# Reading mutations in a minibinder against an anti-sigma-factor antagonist

The target is an anti-sigma-factor antagonist from Desulfovibrionales, or possibly one domain of it.

Target sequence: MSAIVREGNSVTITPGQDLVSSMVPQFKQELASLLAESPTELRLDLAGTGMMDSIGIGVIIATHNSMKKKGGKLIIANASENILKLFKSMRLDQHLNLDS

Starting binder, 73 residues: SPPVLSPEHVRQARIVARDNAGDPDFLDDAAEFLGDIEDEQEKREMYEVFADALRPLVSERQLRRFHRIFARN

A model of the two together, with the target as the first chain:
Amino acid sequence: MSAIVREGNSVTITPGQDLVSSMVPQFKQELASLLAESPTELRLDLAGTGMMDSIGIGVIIATHNSMKKKGGKLIIANASENILKLFKSMRLDQHLNLDS
Amino acid sequence: SPPVLSPEHVRQARIVARDNAGDPDFLDDAAEFLGDIEDEQEKREMYEVFADALRPLVSERQLRRFHRIFARN
């Protein structure tokens, strides 16, 4: 279960674990609930997330699109070196809002 | 003109497309994401990689929908 902090129209979700296929269903459900609130900014805090697989990448793409459709944005924070490398291998670093 | 995608980019895009092909919501989301790429060469290269990876894994109808969403706007 992810940590969730709300501040105004901004919400931060921190999974605190790897974003791999076994946890994705619960994480997607948590994200769906937050997206239904239509925040202007959704921050995905990857502190404590050391690994992400292709299923996790799928979730990132979906969340990015959902936020964009709502006129807001997804911000990725605290991505590890390994996750940044994964994003670069997909050119997601060119299209995501990364907060270092 | 040289390709925008390196072999590494192609390999990883193919893996993501393959592993998520069974999720119809992913197909729609990926098509929208690719269609929003501003650089026309990158957009075409990424689309071709995803479409080629998806072709053996999804139905003809799903692939047509993928293209339709991608080409929107």

The site is mostly helical. One stretch of the target runs from Ser54 to Lys68 and includes Ile55, Ile57, Gly58 and Ile61. Another includes Ser89, Met90, Leu92, His95 and the loop residue Arg91.

Every structure and binding effect described here is computed rather than measured. Each variant is built on the baseline, the best design so far, and compared with it.

## G22A

What is the likely effect of G22A? A predicted gain in binding, so this variant becomes the baseline. Binder position 22 lies in a loop, and neither residue keeps a lasting contact with the target. Alanine may restrain the loop, but the contacts do not explain the gain.

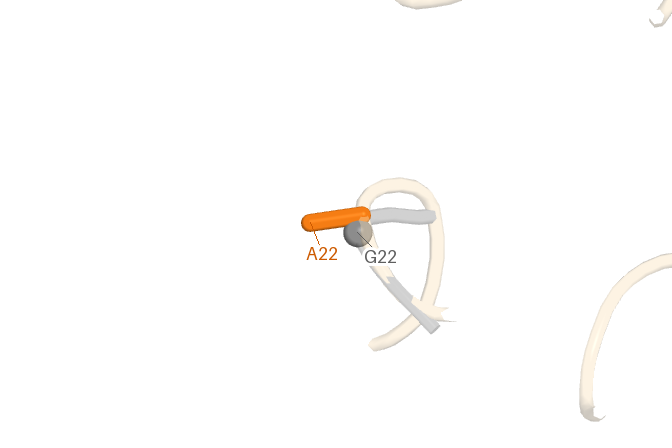
G22A, with no target residue near enough to draw; close-ups show the old side chain in gray, the new in orange and target residues in blue. Throughout, dashed lines are the polar contacts of just the one model drawn; a bond that most other predictions lack is treated as absent in the text.

## E32I

How does E32I look for binding? Poor: predicted binding deteriorates. In binder helix 2, Glu32 rests against target Asn65 and forms a salt bridge with target Lys69. Isoleucine keeps only the Asn65 contact, so the missing charge pair is the likely cost.

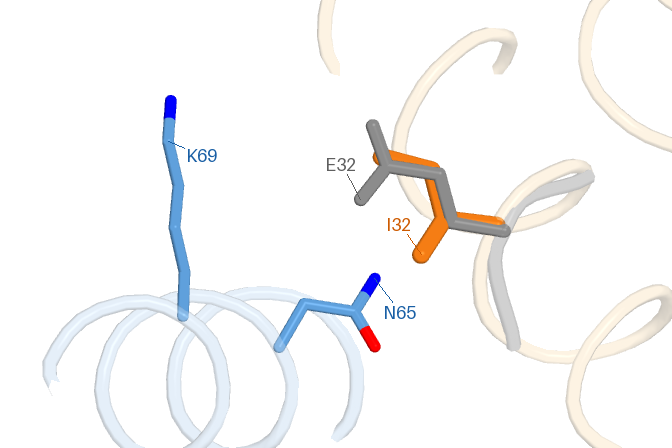
E32I beside target Asn65 and Lys69.

## I15T

If I15T were made, would binding suffer? No, it is predicted to hold steady, and the baseline stays. In binder helix 1, either side chain only grazes target Ser54. Binder Gln12 gains a hydrogen bond to target Ser89, with no evident benefit.

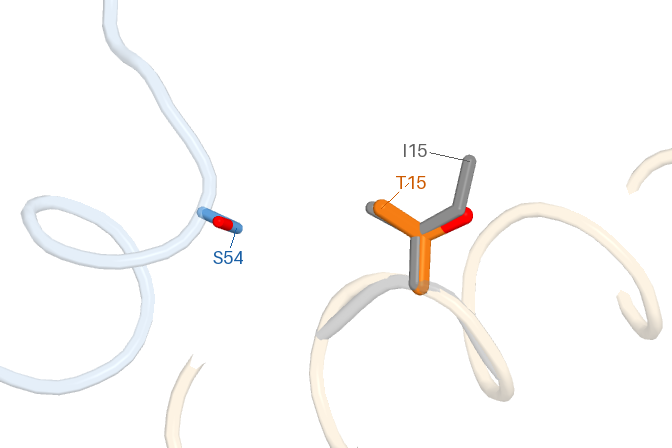
I15T beside target Ser54.

## E42L

Is E42L affinity-enhancing, affinity-reducing or neutral? Strongly affinity-reducing, by prediction. Glu42, in binder helix 3, lies against target Arg91, pairs with its charge and hydrogen-bonds to target His95. Leucine keeps only the packing. A new backbone hydrogen bond from binder Val4 to Arg91 apparently cannot replace the two polar links.

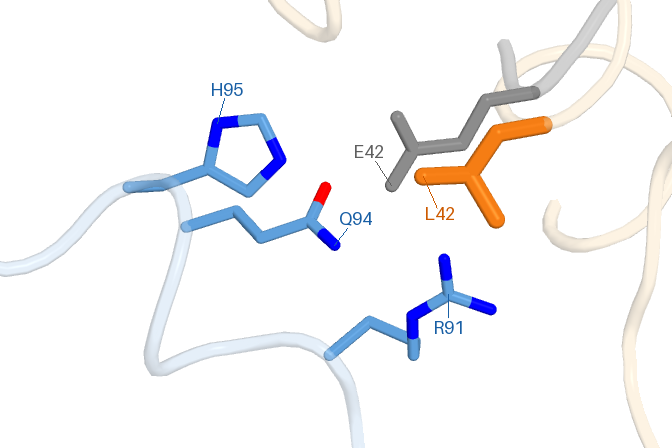
E42L with target Arg91, Gln94 and His95.

## E42T

Is the E42T variant a stronger binder than the baseline? No, it is predicted to be weaker. Threonine is polar but short and uncharged: it merely brushes target Arg91 and loses the bond to target His95. Binder His9 also loses its contacts with target Lys88 and Arg91, so polarity alone seems insufficient at position 42.

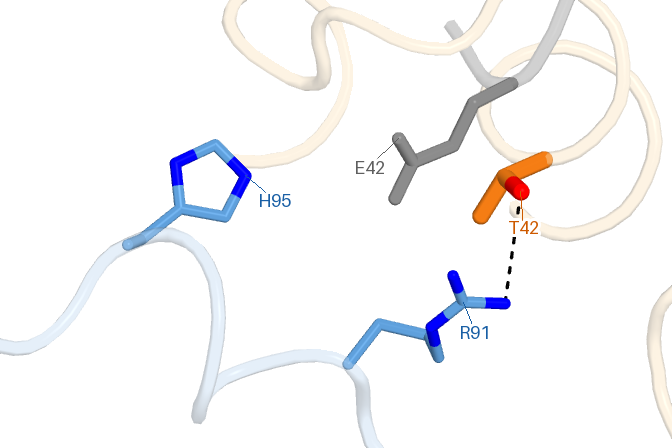
E42T with target Arg91 and His95.

## D19L

What is D19L likely to do? Cause a large loss in predicted binding. Asp19, in binder helix 1, touches target Ser54 and hydrogen-bonds to it. Leucine still touches the serine but cannot accept the bond, which suggests that this polar link matters.

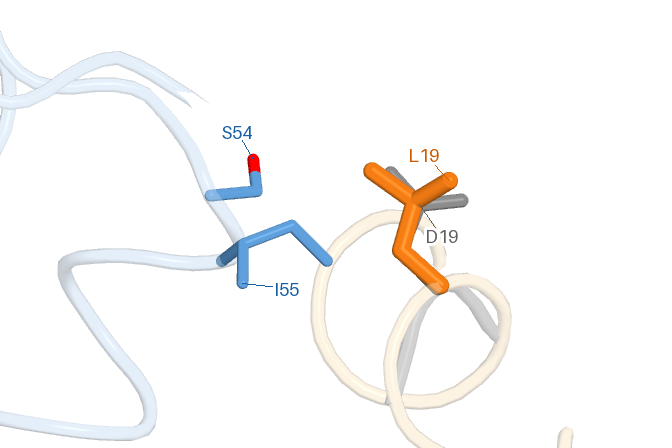
D19L with target Ser54 and Ile55.

## I15K/D29Q/A30V

How does I15K/D29Q/A30V look for binding? Very poor, with a steep predicted decline. Binder Lys15 only skims target Ser54, as isoleucine does. In binder helix 2, Gln29 retains the aspartate's contacts and adds a hydrogen bond to target Asn65, while Val30 presses on target Ile61, which alanine hardly reaches. These added contacts do not explain the decline, and no single mutation can be blamed.

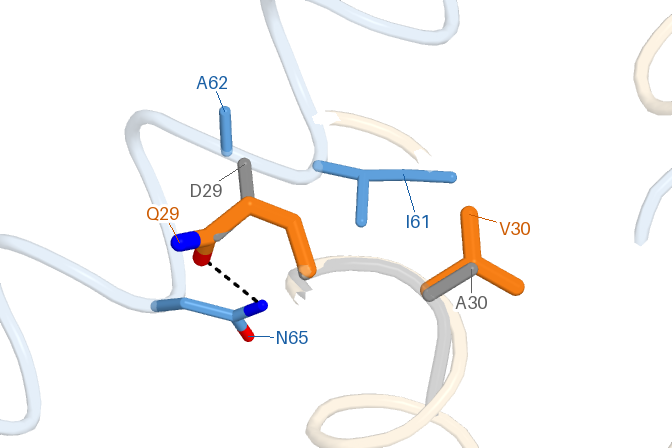
D29Q and A30V with target Ile61, Ala62 and Asn65.

## H9Q/D36G/R72A

Would binding suffer with H9Q/D36G/R72A? Yes, it is expected to. In binder helix 1, Gln9 preserves the histidine's contacts with target Lys88, Ser89 and Arg91, and binder loop position 72 has no stable contact either way. Gly36 gives up a salt bridge to target Lys68 and may loosen binder helix 2. That is a plausible cause, though no variant isolates it.

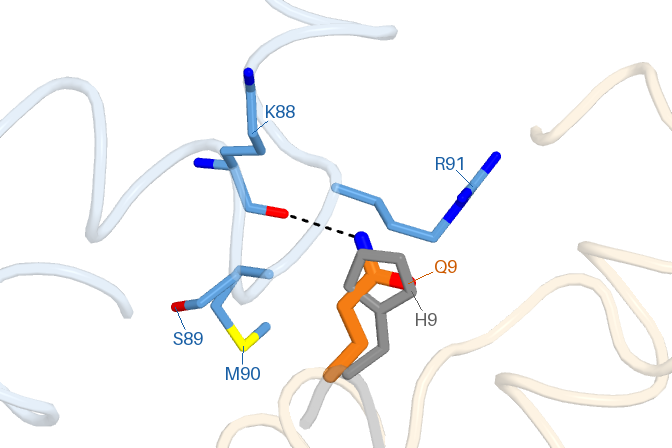
H9Q with target Lys88, Ser89, Met90 and Arg91.

## V4L/L5Y/D23L

Does V4L/L5Y/D23L enhance affinity, reduce it or leave it alone? The prediction is neutral, and the baseline stays. Among these binder loop residues, Leu4 settles against target Arg91, Tyr5 loses a faint contact with it, and Leu23 trades a salt bridge with target Lys28 for a light touch on target Ile55. Binder His9 also shifts its contacts to target Met90. Gains and losses may cancel.

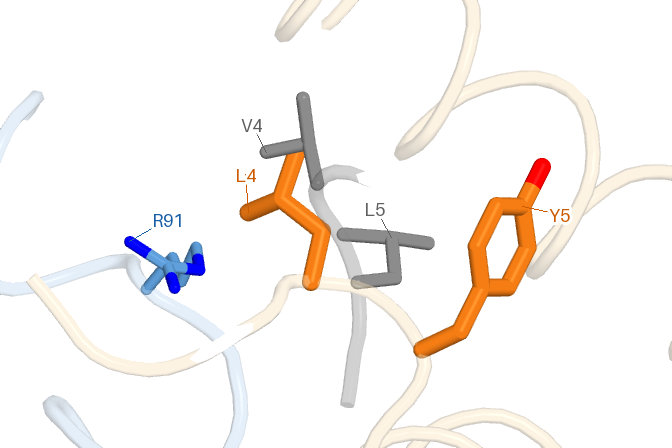
V4L and L5Y with target Arg91.

## H9N

Does the H9N variant bind more strongly than the baseline? Yes, it is predicted to, and it becomes the new baseline. Binder His9 hydrogen-bonds to the backbone of target Lys88 and leans on target Ser89 and Arg91. Asparagine bonds to the backbones of both Lys88 and Ser89 while staying against Arg91. Its compact amide probably suits this stretch of backbone better.

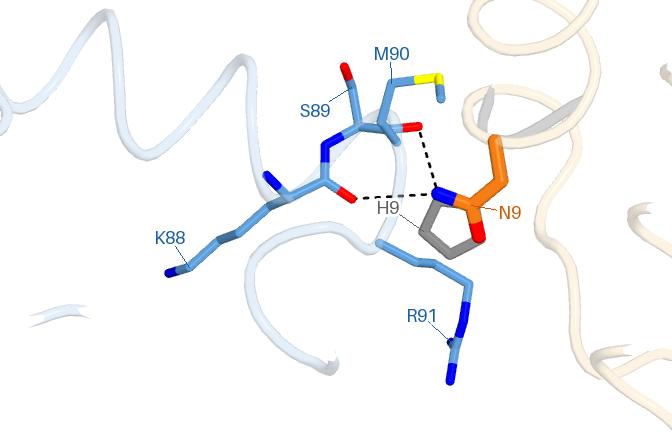
H9N with target Lys88, Ser89, Met90 and Arg91.

## N20L/E32I/K43R

What is the likely effect of N20L/E32I/K43R? A gain in predicted binding, so all three mutations join the baseline. In binder helix 1, Leu20 exchanges a hydrogen bond to the backbone of target Ser54 for packing against target Ile55 and Gly58. Binder Phe26 also gains contacts with target Ile55 and Val59.

Binder Ile32 touches target Asn65 in place of the salt bridge to target Lys69, and binder Asp23 loses its bridge to target Lys28. Position 43, in binder helix 3, has no lasting contact before or after. Since E32I alone is unfavorable, the larger nonpolar patch around Leu20 is a plausible explanation, but N20L is never tested by itself.

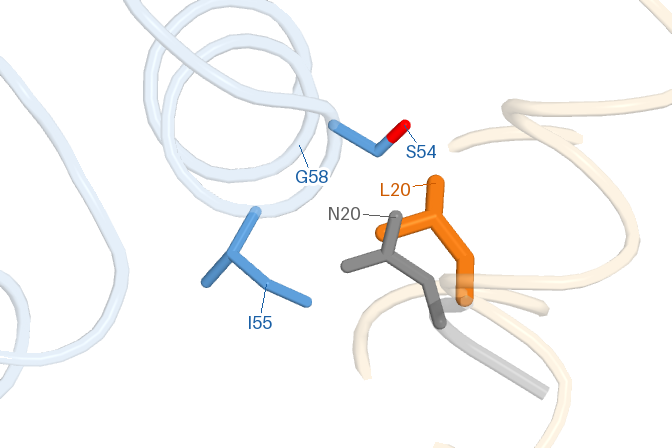
N20L with target Ser54, Ile55 and Gly58.

## N9D/V16L/L20N

How does binding look with N9D/V16L/L20N? Very poor: it is predicted to fall sharply. Binder Asp9 swaps two hydrogen bonds to the target backbone for a salt bridge with target Arg91. Binder Leu16 keeps the valine's contacts with target Ile57 and Met90 and adds Ser54. Binder Asn20 regains its bond to the Ser54 backbone, but the newly formed nonpolar patch disappears. Any of these changes could contribute.

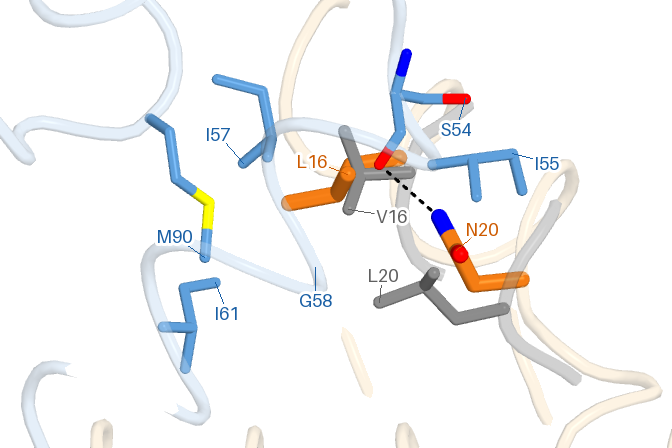
V16L and L20N with target Ser54, Ile55, Ile57, Gly58, Ile61 and Met90.

## V16A

If V16A were made, would binding suffer? Yes, according to the prediction. Val16, in binder helix 1, sits against target Ile57 and Met90, whereas alanine scarcely reaches Met90. Binder Leu20 and Phe26 also lose some packing, suggesting that valine supports the neighboring contacts too.

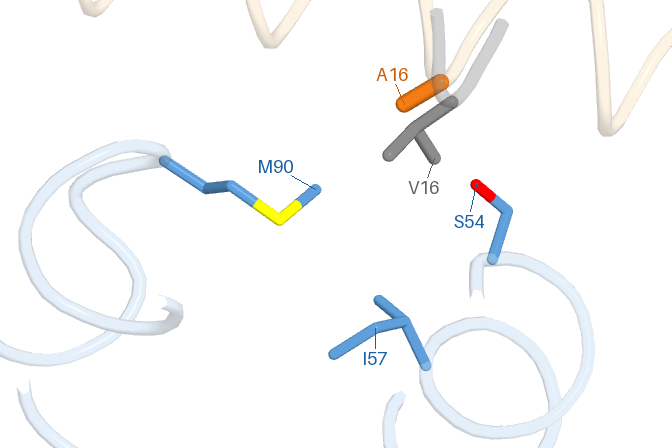
V16A with target Ser54, Ile57 and Met90.

## E42M

Would you class E42M as affinity-enhancing, affinity-reducing or neutral? Affinity-reducing, as computed. Binder Met42 is long enough to lie against target Arg91, but makes neither the salt bridge nor the hydrogen bond to target His95. Length apparently cannot stand in for the carboxylate.

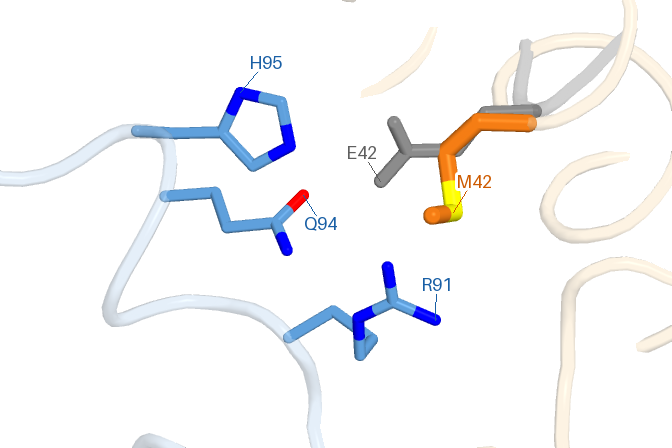
E42M with target Arg91, Gln94 and His95.

## Q12D/V16A/E42D

Is Q12D/V16A/E42D a stronger binder than the baseline? No, it is predicted to be far weaker. Binder Asp42 keeps the glutamate's links to target Arg91 and His95. In binder helix 1, Asp12 gains a hydrogen bond to target Ser89 but leaves target Met90, Ala16 loses target Ile57, and Leu20 loses its packing. V16A is unfavorable alone and probably contributes, while the shares of the other two mutations are unknown.

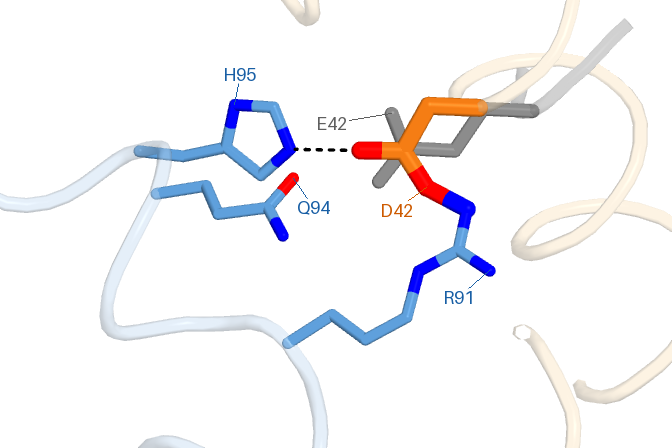
E42D with target Arg91, Gln94 and His95.

## V16N

What effect is V16N likely to have? A loss in predicted binding. Binder Asn16 still meets target Met90 but no longer Ile57, and binder Leu20 parts from target Gly58. A polar amide seems a poor substitute for valine on this greasy surface.

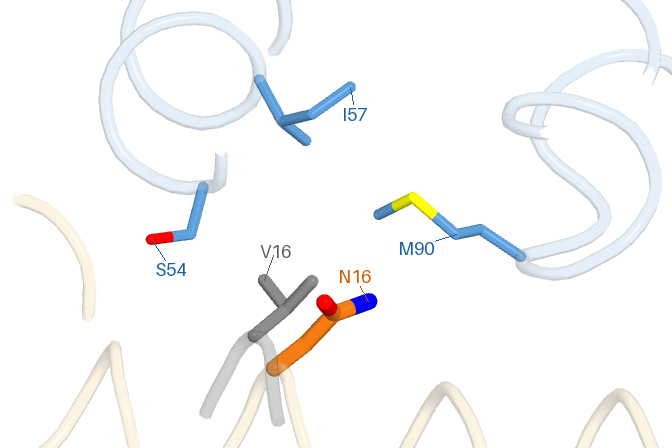
V16N with target Ser54, Ile57 and Met90.

## F33Q

How does F33Q look for binding? Very poor, with a large predicted loss. Phe33, in binder helix 2, nestles among target Ile61, His64, Leu92 and His95. Glutamine retains only Leu92 and adds a hydrogen bond to the backbone of target Met90, while binder Asn9 loses both of its bonds to the target backbone. The ring probably anchors the binder across both stretches of the site.

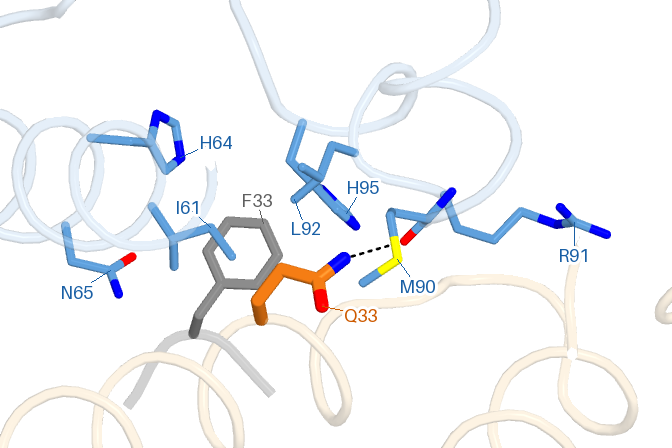
F33Q with target Ile61, His64, Asn65, Met90, Arg91, Leu92 and His95.

## The resulting design

The best design carries H9N/N20L/G22A/E32I/K43R and is predicted to bind far better than the starting binder.

Final sequence: SPPVLSPENVRQARIVARDLAADPDFLDDAAIFLGDIEDEQERREMYEVFADALRPLVSERQLRRFHRIFARN

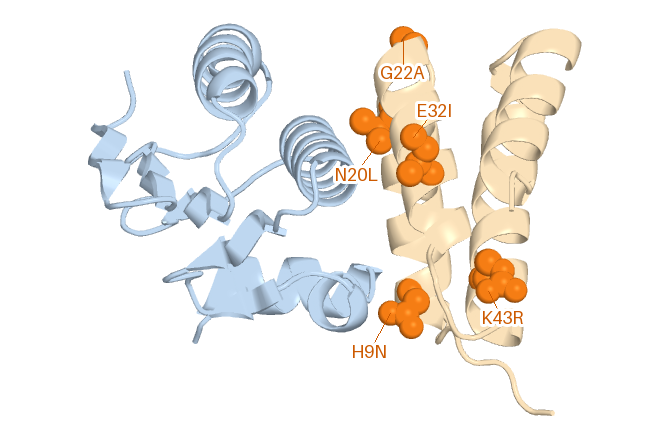
The final complex, with the target in pale blue, the binder in pale orange and side chains that differ from the start as orange spheres.

## What this target wants

The predictions favor a nonpolar center on the binder: an aromatic ring at position 33 against target Ile61, His64, Leu92 and His95, and valine at 16 against target Ile57 and Met90. Binder Leu20 and Phe26 appear to extend that center over target Ile55, Gly58 and Val59, though this evidence comes from combined mutations.

Around the center, they favor specific polar partners. Binder Glu42 offers a carboxylate to target Arg91 and His95, binder Asp19 hydrogen-bonds to target Ser54, and binder Asn9 offers a short amide to the backbone of target Lys88 and Ser89. Alanine is also preferred to glycine at binder position 22, for reasons the contacts do not reveal.

The predictions argue against removing the charge at binder position 42, putting leucine at 19, making 16 smaller or polar, or trading the ring at 33 for an amide. Added contacts are no guarantee of better predicted binding, so keep these pairings intact when seeking new ones.